The starting design was a 122-residue nanobody set against a beta/gamma crystallin 'Greek key' domain-containing protein from Pseudomonadota, possibly just one domain of that protein. All structures and binding effects described here were predicted by computation, and none was measured in an experiment.

Target sequence: MLKTKVIVASLLMLAWPAVMQGAQWDSVTNKMNPVMGEAVAYDRSDCTAPGGQGYMVFQDKPGVTYSYVGSVFNDKTSCITIGTRTRIRMYQHKDFKGKTKDIDNADYDAIKQEAFSGWWDDTMSSIKVWKK

Starting nanobody: QVQLQESGGGLVQAGGSLRLSCAASGNIFKILEMGWYRQAPGKEREFVASINDGGKTDYADSVKGRFTISRDNAKNTVYLQMNSLKPEDTAVYYCAVVVRISPDNFRMEMYWGQGTQVTVSS

The two are predicted to dock like this:
């Protein structure tokens, strides 16, 4: 079955690995699945975005920094998924200030999911993401 | 892809003014928020100002009363009017946007400009 038909159709004349890099939407699970060097934050605590509900992709790329996640997603994160061999540091305030929470995914094969409760639920204002 | 074009940086004496502009173009369904950030040598990039699609603004404490952010939705352009400039405002200023790419979902992405140098001499 051509479950990758969007990728296959666009890639026959192009390098496959380059087009497949980056987070990918899974319509069965309603998740945006991060790759290495990425994290995906969700408003919902189950790390899903049914109907394409709010989520935001964060990336470890040159020239990209998240000293503020923006007013739409500020204080909205209830769950985060983290790509393989990726670490994040979440910050309570803009500009990498306030209390921090580190989450490390050292796994080579599996995305890590973490739902927040209590104080950290809906708290994040800035974030750093990096490959390990 | 989304591209951001910054302009308006330069050298100015303390007490002077500059106006930065940043135009967003590319595959954009909706611009949810536009903002300005700055990075001085050896420091972390810091928030300066933002404006959302409803016109609500936010400012860093260090620039309140001196800087004004505005946007022109027809041109997908954000402006930063910088008055009463101080040597401490010297930095590379970066434009950033939070966008939706598609009407079919609420995927949000953040894009950054290449930066424009602002130098305030004493």
């Amino acid at each position: 079955m051509l479950k990758t038909k969007v990728i296959v159709a666009s890639l026959l004349m192009l390098a496959w690995p380059a087009v497949m890099q980056g987070a990918q939407w899974d319509s069965v699970t309603n998740k945006m699945n991060p790759v290495m060097g990425e994290a995906v934050a969700y408003d919902r605590s189950d790390c899903t975005a049914p109907g394409g509900q709010g989520y935001m992709v964060f990336q470890d790329k040159p020239g990209v920094t998240y000293s503020y996640v923006g007013s739409v997603f500020n204080d909205k994160t209830s769950c985060i998924t983290i790509g393989t061999r990726t670490r994040i540091r979440m910050y309570q305030h803009k500009d990498f200030k306030g209390k921090t929470k580190d989450i490390d995914n050292a796994d080579y094969d599996a995305i890590k999911q973490e739902a927040f409760s209590g104080w950290w639920d809906d708290t994040m204002s800035s974030i750093k993401v990096w490959k390990k | 892809q989304v591209q951001l074009q910054e302009s308006g940086g330069g050298l100015v004496q303390a007490g002077g003014s500059l106006r930065l502009s940043c135009a967003a173009s590319g595959n954009i369904f909706k611009i949810l928020e536009m903002g300005w950030y700055r990075q001085a040598p050896g420091k972390e990039r810091e928030f300066v100002a933002s404006i959302n699609d409803g016109g609500k603004t936010d400012y860093a404490d260090s620039v309140k009363g001196r800087f004004t952010i505005s946007r022109d939705n027809a041109k997908n352009t954000v402006y930063l009017q910088m008055n009463s400039l101080k040597p401490e405002d010297t930095a590379v200023y970066y434009c950033a946007v939070v966008v939706r790419i598609s009407p079919d979902n609420f995927r949000m992405e953040m894009y950054w400009g290449q930066g424009t140098q602002v130098t305030v001499s004493s």

Residues are numbered sequentially along each chain, without an antibody numbering scheme. The nanobody sat against the target with both its loops and its framework. In CDR3, Met108 paired backbone to backbone with the target's strand residue Tyr55, while Phe106, Arg107 and Met110 packed nearby. In CDR1, Leu32 and Glu33 met the target loop running from Gly70 to Val72.

The framework supplied much of the rest. Its Tyr37 and Phe47 lay against the target's Tyr68, and its Arg45 and Trp112 held the stretch from Gly63 to Thr65. The binder's Glu44 and, in CDR2, Asp58 formed salt bridges with the target's Lys128 and Lys94, respectively. Each variant was compared with the best design up to that point, called the parent.

The first replacement, R107K in CDR3, gave weaker predicted binding. Arg107 had packed against the target's Met32 and Tyr55, whereas the lysine variant could not be placed on the target with confidence. Lysine keeps the positive charge, so charge alone was apparently not enough. Arginine's flat guanidinium group may suit a surface of methionine and aromatic side chains better than a small amino group does.

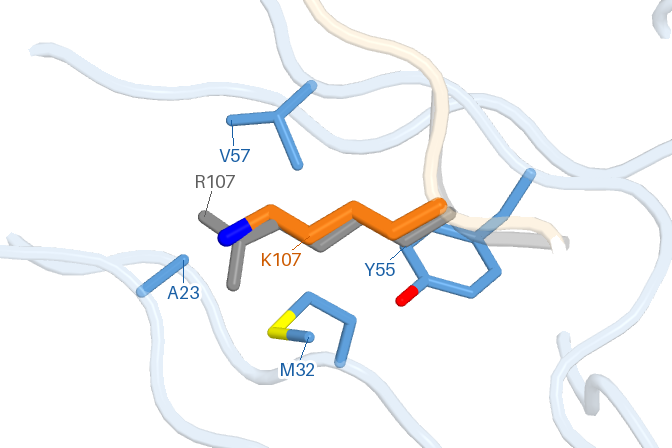
R107K beside Met32, Tyr55 and Val57, with the old side chain in gray, the new one in orange and the target's residues in blue. Only one of the repeated predictions is pictured each time, with dashes for its possible hydrogen bonds; the discussion ignores those that don't recur across predictions.

E33N, in CDR1, scored far below the parent. Glu33 had rested on the target's Gly70 and Ser71, hydrogen bonding to both the backbone and the side chain of that serine. With asparagine, no reliable binding mode emerged. Being shorter and uncharged, it probably could not reproduce the carboxylate's hold on this loop.

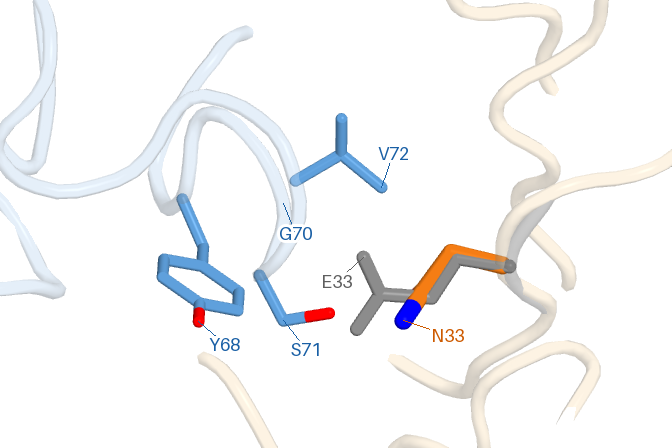
E33N laid onto the parent's pose, near the target's Tyr68, Gly70, Ser71 and Val72.

With V98F, near the base of CDR3, predicted binding became much weaker. Val98 had only grazed the target's Val69, which might suggest room for something larger. Yet the phenylalanine variant had no dependable pose, and a rigid aromatic ring may have been too big or the wrong shape for the space.

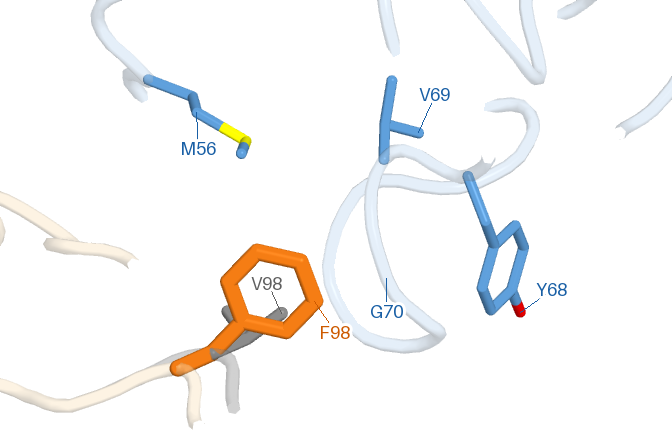
V98F with the target's Met56, Tyr68, Val69 and Gly70.

F106P was predicted to destabilize the complex severely. Phe106, in CDR3, had lain over the target's Gly52 and Gln53, and the position of the proline variant was left uncertain. Proline restricts the backbone and removes its amide hydrogen, which the loop as it sat in this parent may not have accommodated.

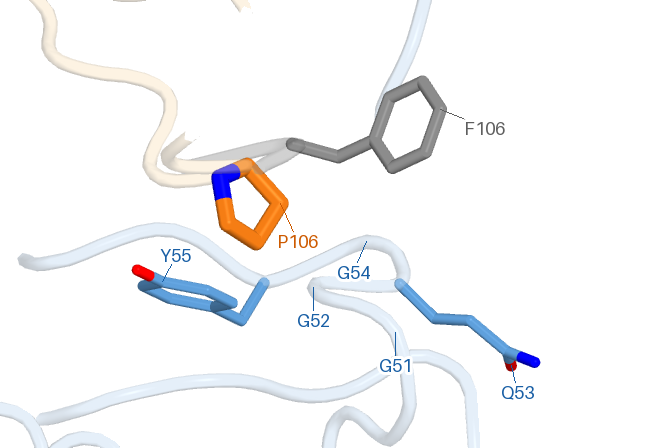
F106P overlaid on the parent's pose, alongside target residues Gly51 through Tyr55.

The R107I variant fell far below the parent. Arginine's packing on the target's Met32 and Tyr55 gave way to a complex that could not be modelled convincingly. Isoleucine is hydrophobic but short and branched near the backbone. Together with the lysine result, this suggested that the site favored arginine's combination of reach, charge and a flat tip.

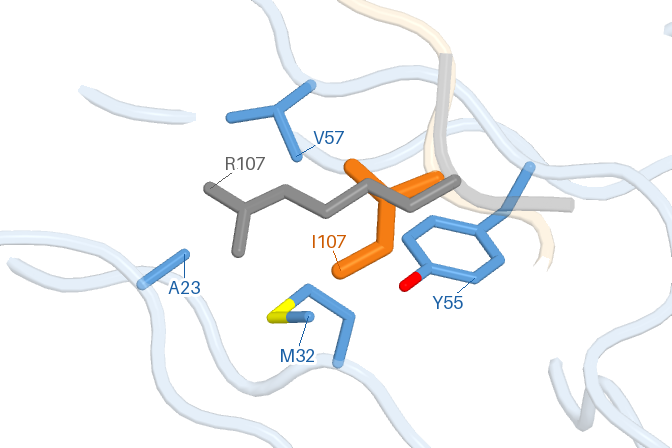
R107I superimposed on the parent's pose, with the target's Met32, Tyr55 and Val57.

F106M left predicted binding essentially unchanged. Methionine covered the target's Gly52 and Gln53 just as phenylalanine had, so this contact did not seem to require an aromatic ring. With no advantage from the replacement, the starting design remained the parent.

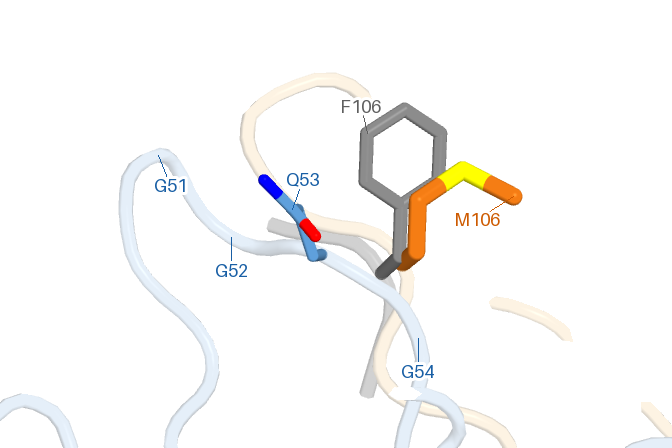
F106M next to the target's Gly51, Gly52, Gln53 and Gly54.

V98I was predicted to stabilize the complex, and it became the new parent. Where valine had barely reached the target's Val69, isoleucine packed against the target's Met56, and the binder's Met108 gained contact with Met56 as well. One extra carbon apparently helped close a small hydrophobic cluster without the bulk of phenylalanine.

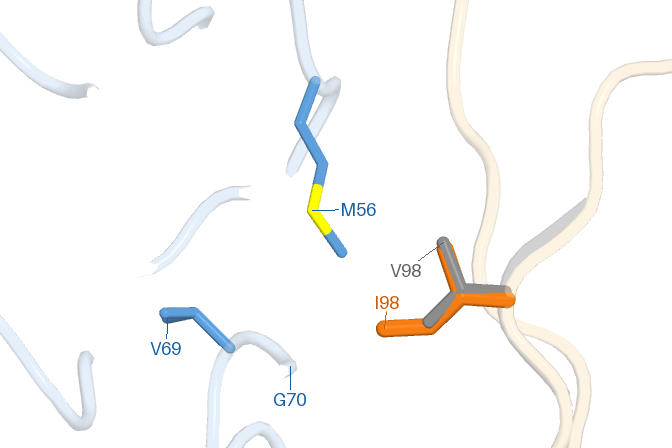
V98I with the target's Met56, Val69 and Gly70.

I98H scored far below this new parent. Ile98 had supplied a nonpolar contact with the target's Met56, and with histidine the nanobody found no trustworthy placement. Histidine brings a rigid ring, as phenylalanine did, along with polar nitrogens that may have lacked partners there.

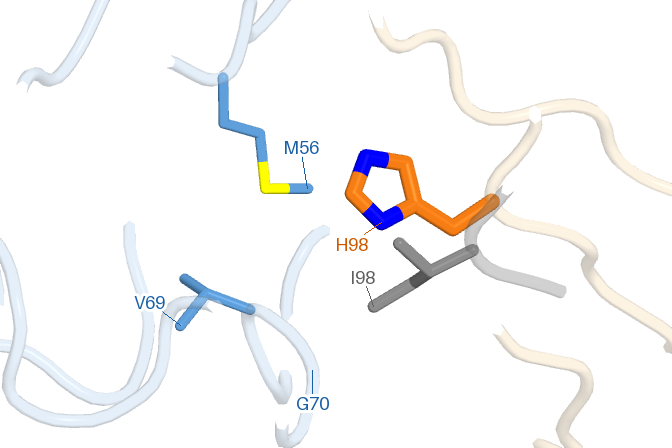
I98H shown against the target's Met56, Val69 and Gly70.

Back in CDR1, L32A made predicted binding much weaker. In this parent Leu32 only brushed the target's Val72, yet trimming it to alanine left the pose unresolved. So light a contact does not explain so large a loss. The leucine may have helped support the nanobody's own loops, including the neighboring Glu33.

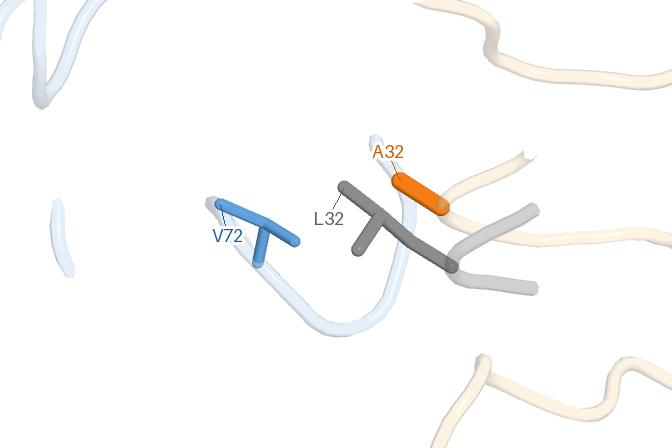
L32A and the target's Val72.

I98N was predicted to be strongly destabilizing. Isoleucine's contact with the target's Met56 had no clear counterpart, since the variant could not be positioned reliably. Asparagine is close to isoleucine in size but polar, so avoiding bulk was evidently insufficient. The results at this position pointed to a need for a compact aliphatic side chain.

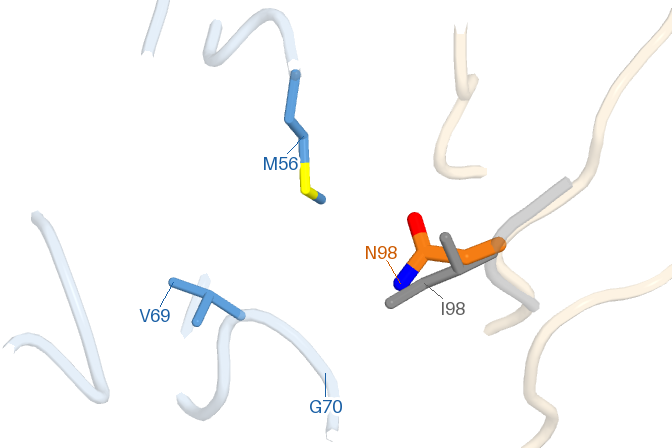
I98N laid onto the parent's pose, near the target's Met56, Val69 and Gly70.

In CDR2, S50D scored below the parent. Ser50 had hardly touched the target's Tyr68, whereas aspartate packed against it, and the binder's Glu33 gained a hydrogen bond to the backbone of the target's Val72. However, the binder's Arg45 lost the backbone hydrogen bond it made to Ser67 in the parent, and Met108 came away from Val72. Those losses, perhaps with the cost of partly burying a charge, seem to have outweighed the gains.

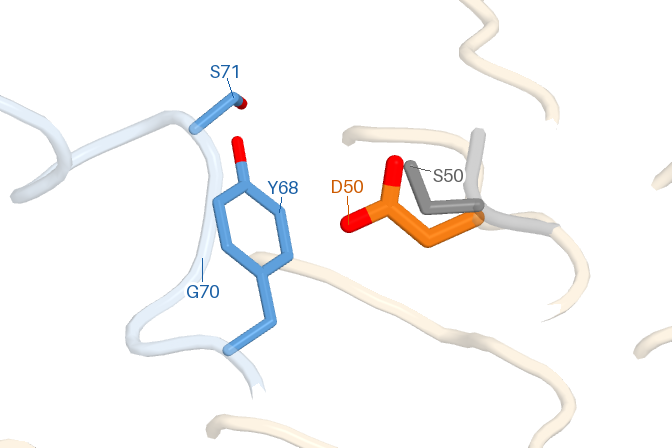
S50D beside the target's Tyr68, Gly70 and Ser71.

F106Y scored about level with the parent and was not kept. Tyrosine preserved the packing on the target's Gly52 and Gln53 and added a backbone-to-backbone hydrogen bond with Gly52, to no net benefit. Phenylalanine, methionine and tyrosine thus looked roughly interchangeable on this patch.

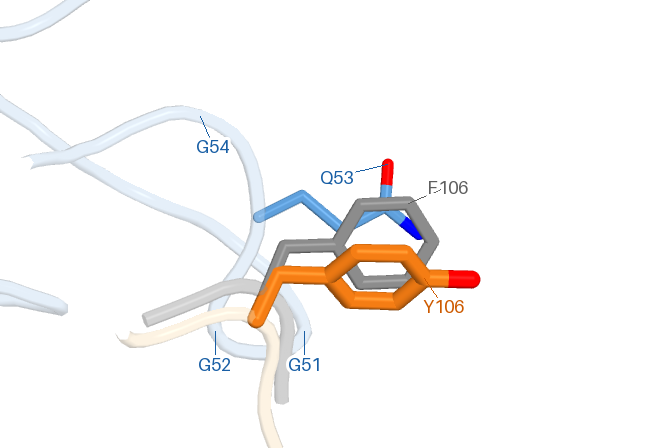
F106Y with the target stretch from Gly51 to Gly54.

One position earlier in CDR3, N105Y weakened predicted binding. Asn105 had made only glancing contact with the target's Tyr55. Tyrosine instead packed on the target's Trp25, and the binder's Phe106 gained a backbone hydrogen bond with Gly52. These contacts look favorable and do not account for the decline, a reminder that a new aromatic contact need not improve a design.

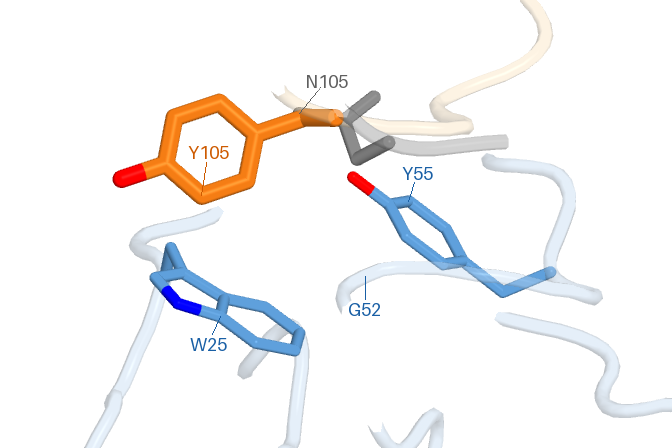
N105Y among the target's Trp25, Gly52 and Tyr55.

M108G was predicted to destabilize the complex greatly. Met108 had packed on the target's Met56, Val72 and Phe73 while its backbone paired with Tyr55, and the glycine variant yielded no credible pose. Removing the side chain probably emptied a hydrophobic pocket and also loosened the backbone that had to line up with the target's strand.

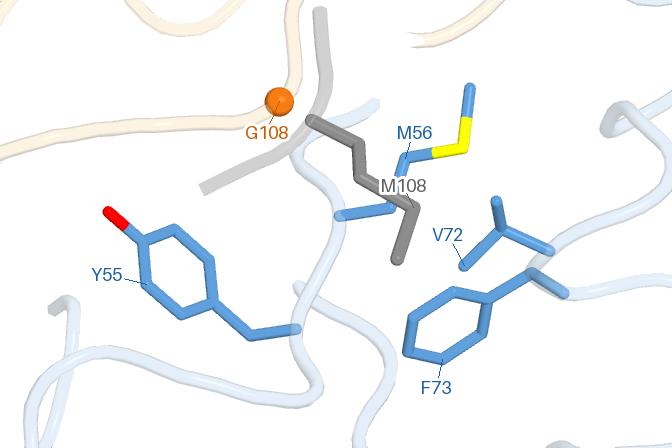
M108G with the target's Tyr55, Met56, Val72 and Phe73.

L32I made no appreciable difference to predicted binding, and leucine was retained. Isoleucine skimmed the target's Val72 just as lightly. Set beside the alanine result, this suggested that hydrophobic bulk mattered more here than the exact branching.

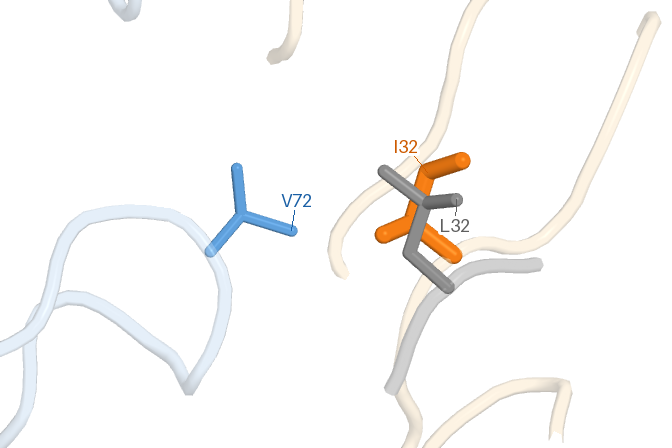
L32I near the target's Val72.

At the same position, L32R gave weaker predicted binding. Arginine packed more fully on the target's Val72, while the binder's Asn52 gained a hydrogen bond to Ser71 and its Phe106 a backbone bond with the target's Gly52. Against that, Arg45 lost its backbone bond to Ser67, and Met108 lost contact with Met56. The long, charged side chain may have shifted the nanobody away from more valuable contacts.

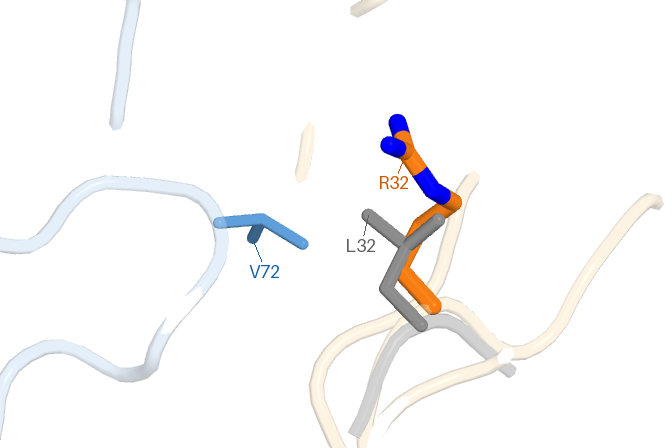
L32R alongside the target's Val72.

M108F scored above the parent and was carried forward together with V98I. Phenylalanine kept methionine's contacts with the target's Met56, Val72 and Phe73 and also reached Gly54. Its backbone now paired with Val57 as well as Tyr55, and the binder's Phe106 gained a backbone hydrogen bond with Tyr55. The ring probably filled the hydrophobic pocket better, seating CDR3 more closely along the target's strand.

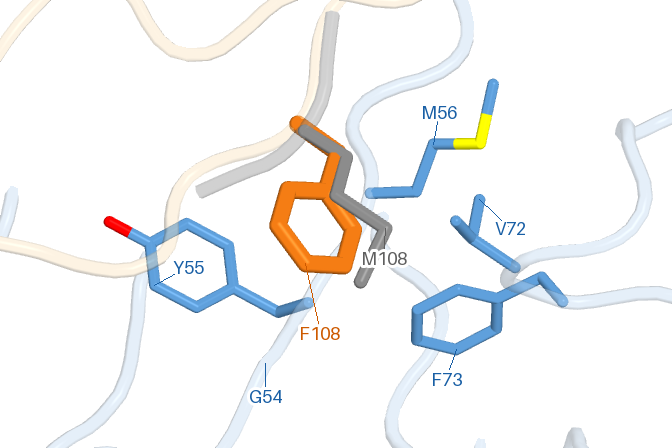
M108F surrounded by the target's Gly54, Tyr55, Met56, Val72 and Phe73.

F106P, now made in the parent carrying Ile98 and Phe108, gave much stronger predicted binding and was kept. Phe106 had packed on the target's Gly52, whereas proline packed on Trp25 and Tyr55 and preserved the backbone hydrogen bond with Tyr55. The binder's Asn105 gained packing on Trp25 and a hydrogen bond to Tyr55, and Phe108 also came to rest on Tyr55.

The same replacement had scored far below the starting design. A plausible reading is that once this part of CDR3 lay along the strand, proline could stiffen a suitable conformation and present its ring to the target's aromatic residues. Proline was never tried with just one of the two earlier replacements, so whether it needed Phe108, Ile98 or both remained open.

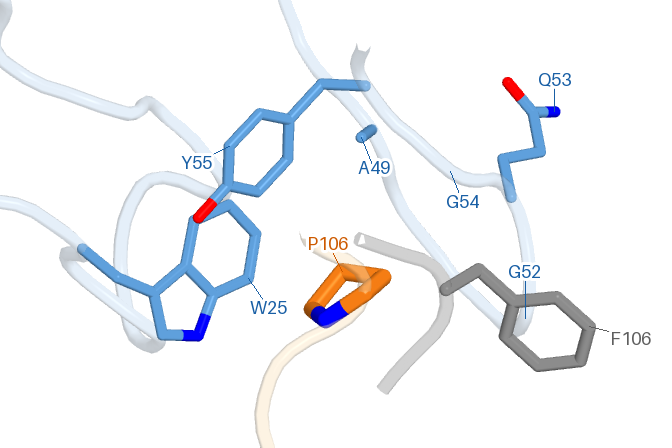
F106P with the target's Trp25, Gly52, Gln53, Gly54 and Tyr55.

That variant was the best design overall. It combined V98I, F106P and M108F, all in CDR3, and scored far above the starting design, with a confidently predicted interface.

Final nanobody: QVQLQESGGGLVQAGGSLRLSCAASGNIFKILEMGWYRQAPGKEREFVASINDGGKTDYADSVKGRFTISRDNAKNTVYLQMNSLKPEDTAVYYCAVIVRISPDNPRFEMYWGQGTQVTVSS

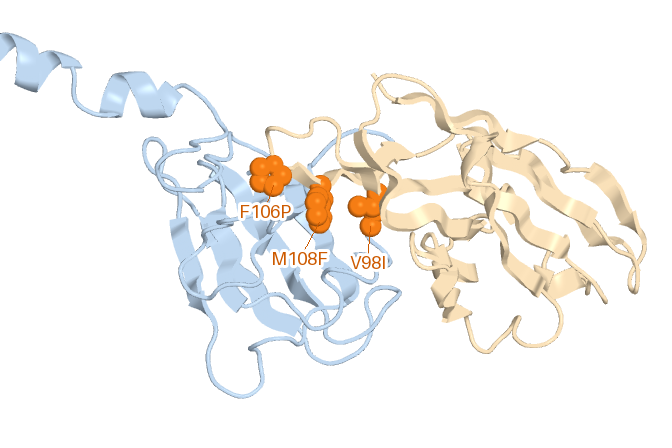
The whole final complex, with the target in pale blue, the binder in pale orange and the side chains that differ from the start as orange spheres.

For this target, the predictions favor a CDR3 that pairs its backbone with the strand from Tyr55 to Val57 and covers the hydrophobic surface beside it. Binder position 108 did best with a large hydrophobic side chain, phenylalanine, against the target's Met56, Val72 and Phe73. Position 98 called for a compact aliphatic one, preferably isoleucine, against Met56. With both in place, proline at 106 and the original Asn105 suited the target's Trp25 and Tyr55. Arginine was preferred at 107, glutamate at 33 for hydrogen bonding to the target's Ser71, and leucine or isoleucine at 32.

The binder's Tyr37, Arg45, Phe47 and Trp112 stayed in contact with the target in the final model, as did the salt-bridging Glu44 and Asp58. None was varied, so their individual value is unknown, as is the cost of leaving the binder's Glu46 near the like-charged Asp95 of the target.

The predictions argue against aromatic or polar side chains at 98, glycine at 108, lysine or isoleucine at 107, asparagine at 33, and alanine or arginine at 32. Aspartate at 50 and tyrosine at 105 were disfavored despite making new contacts. Proline at 106 was disfavored in the original loop, so the predictions support it only alongside the hydrophobic packing built up at 98 and 108.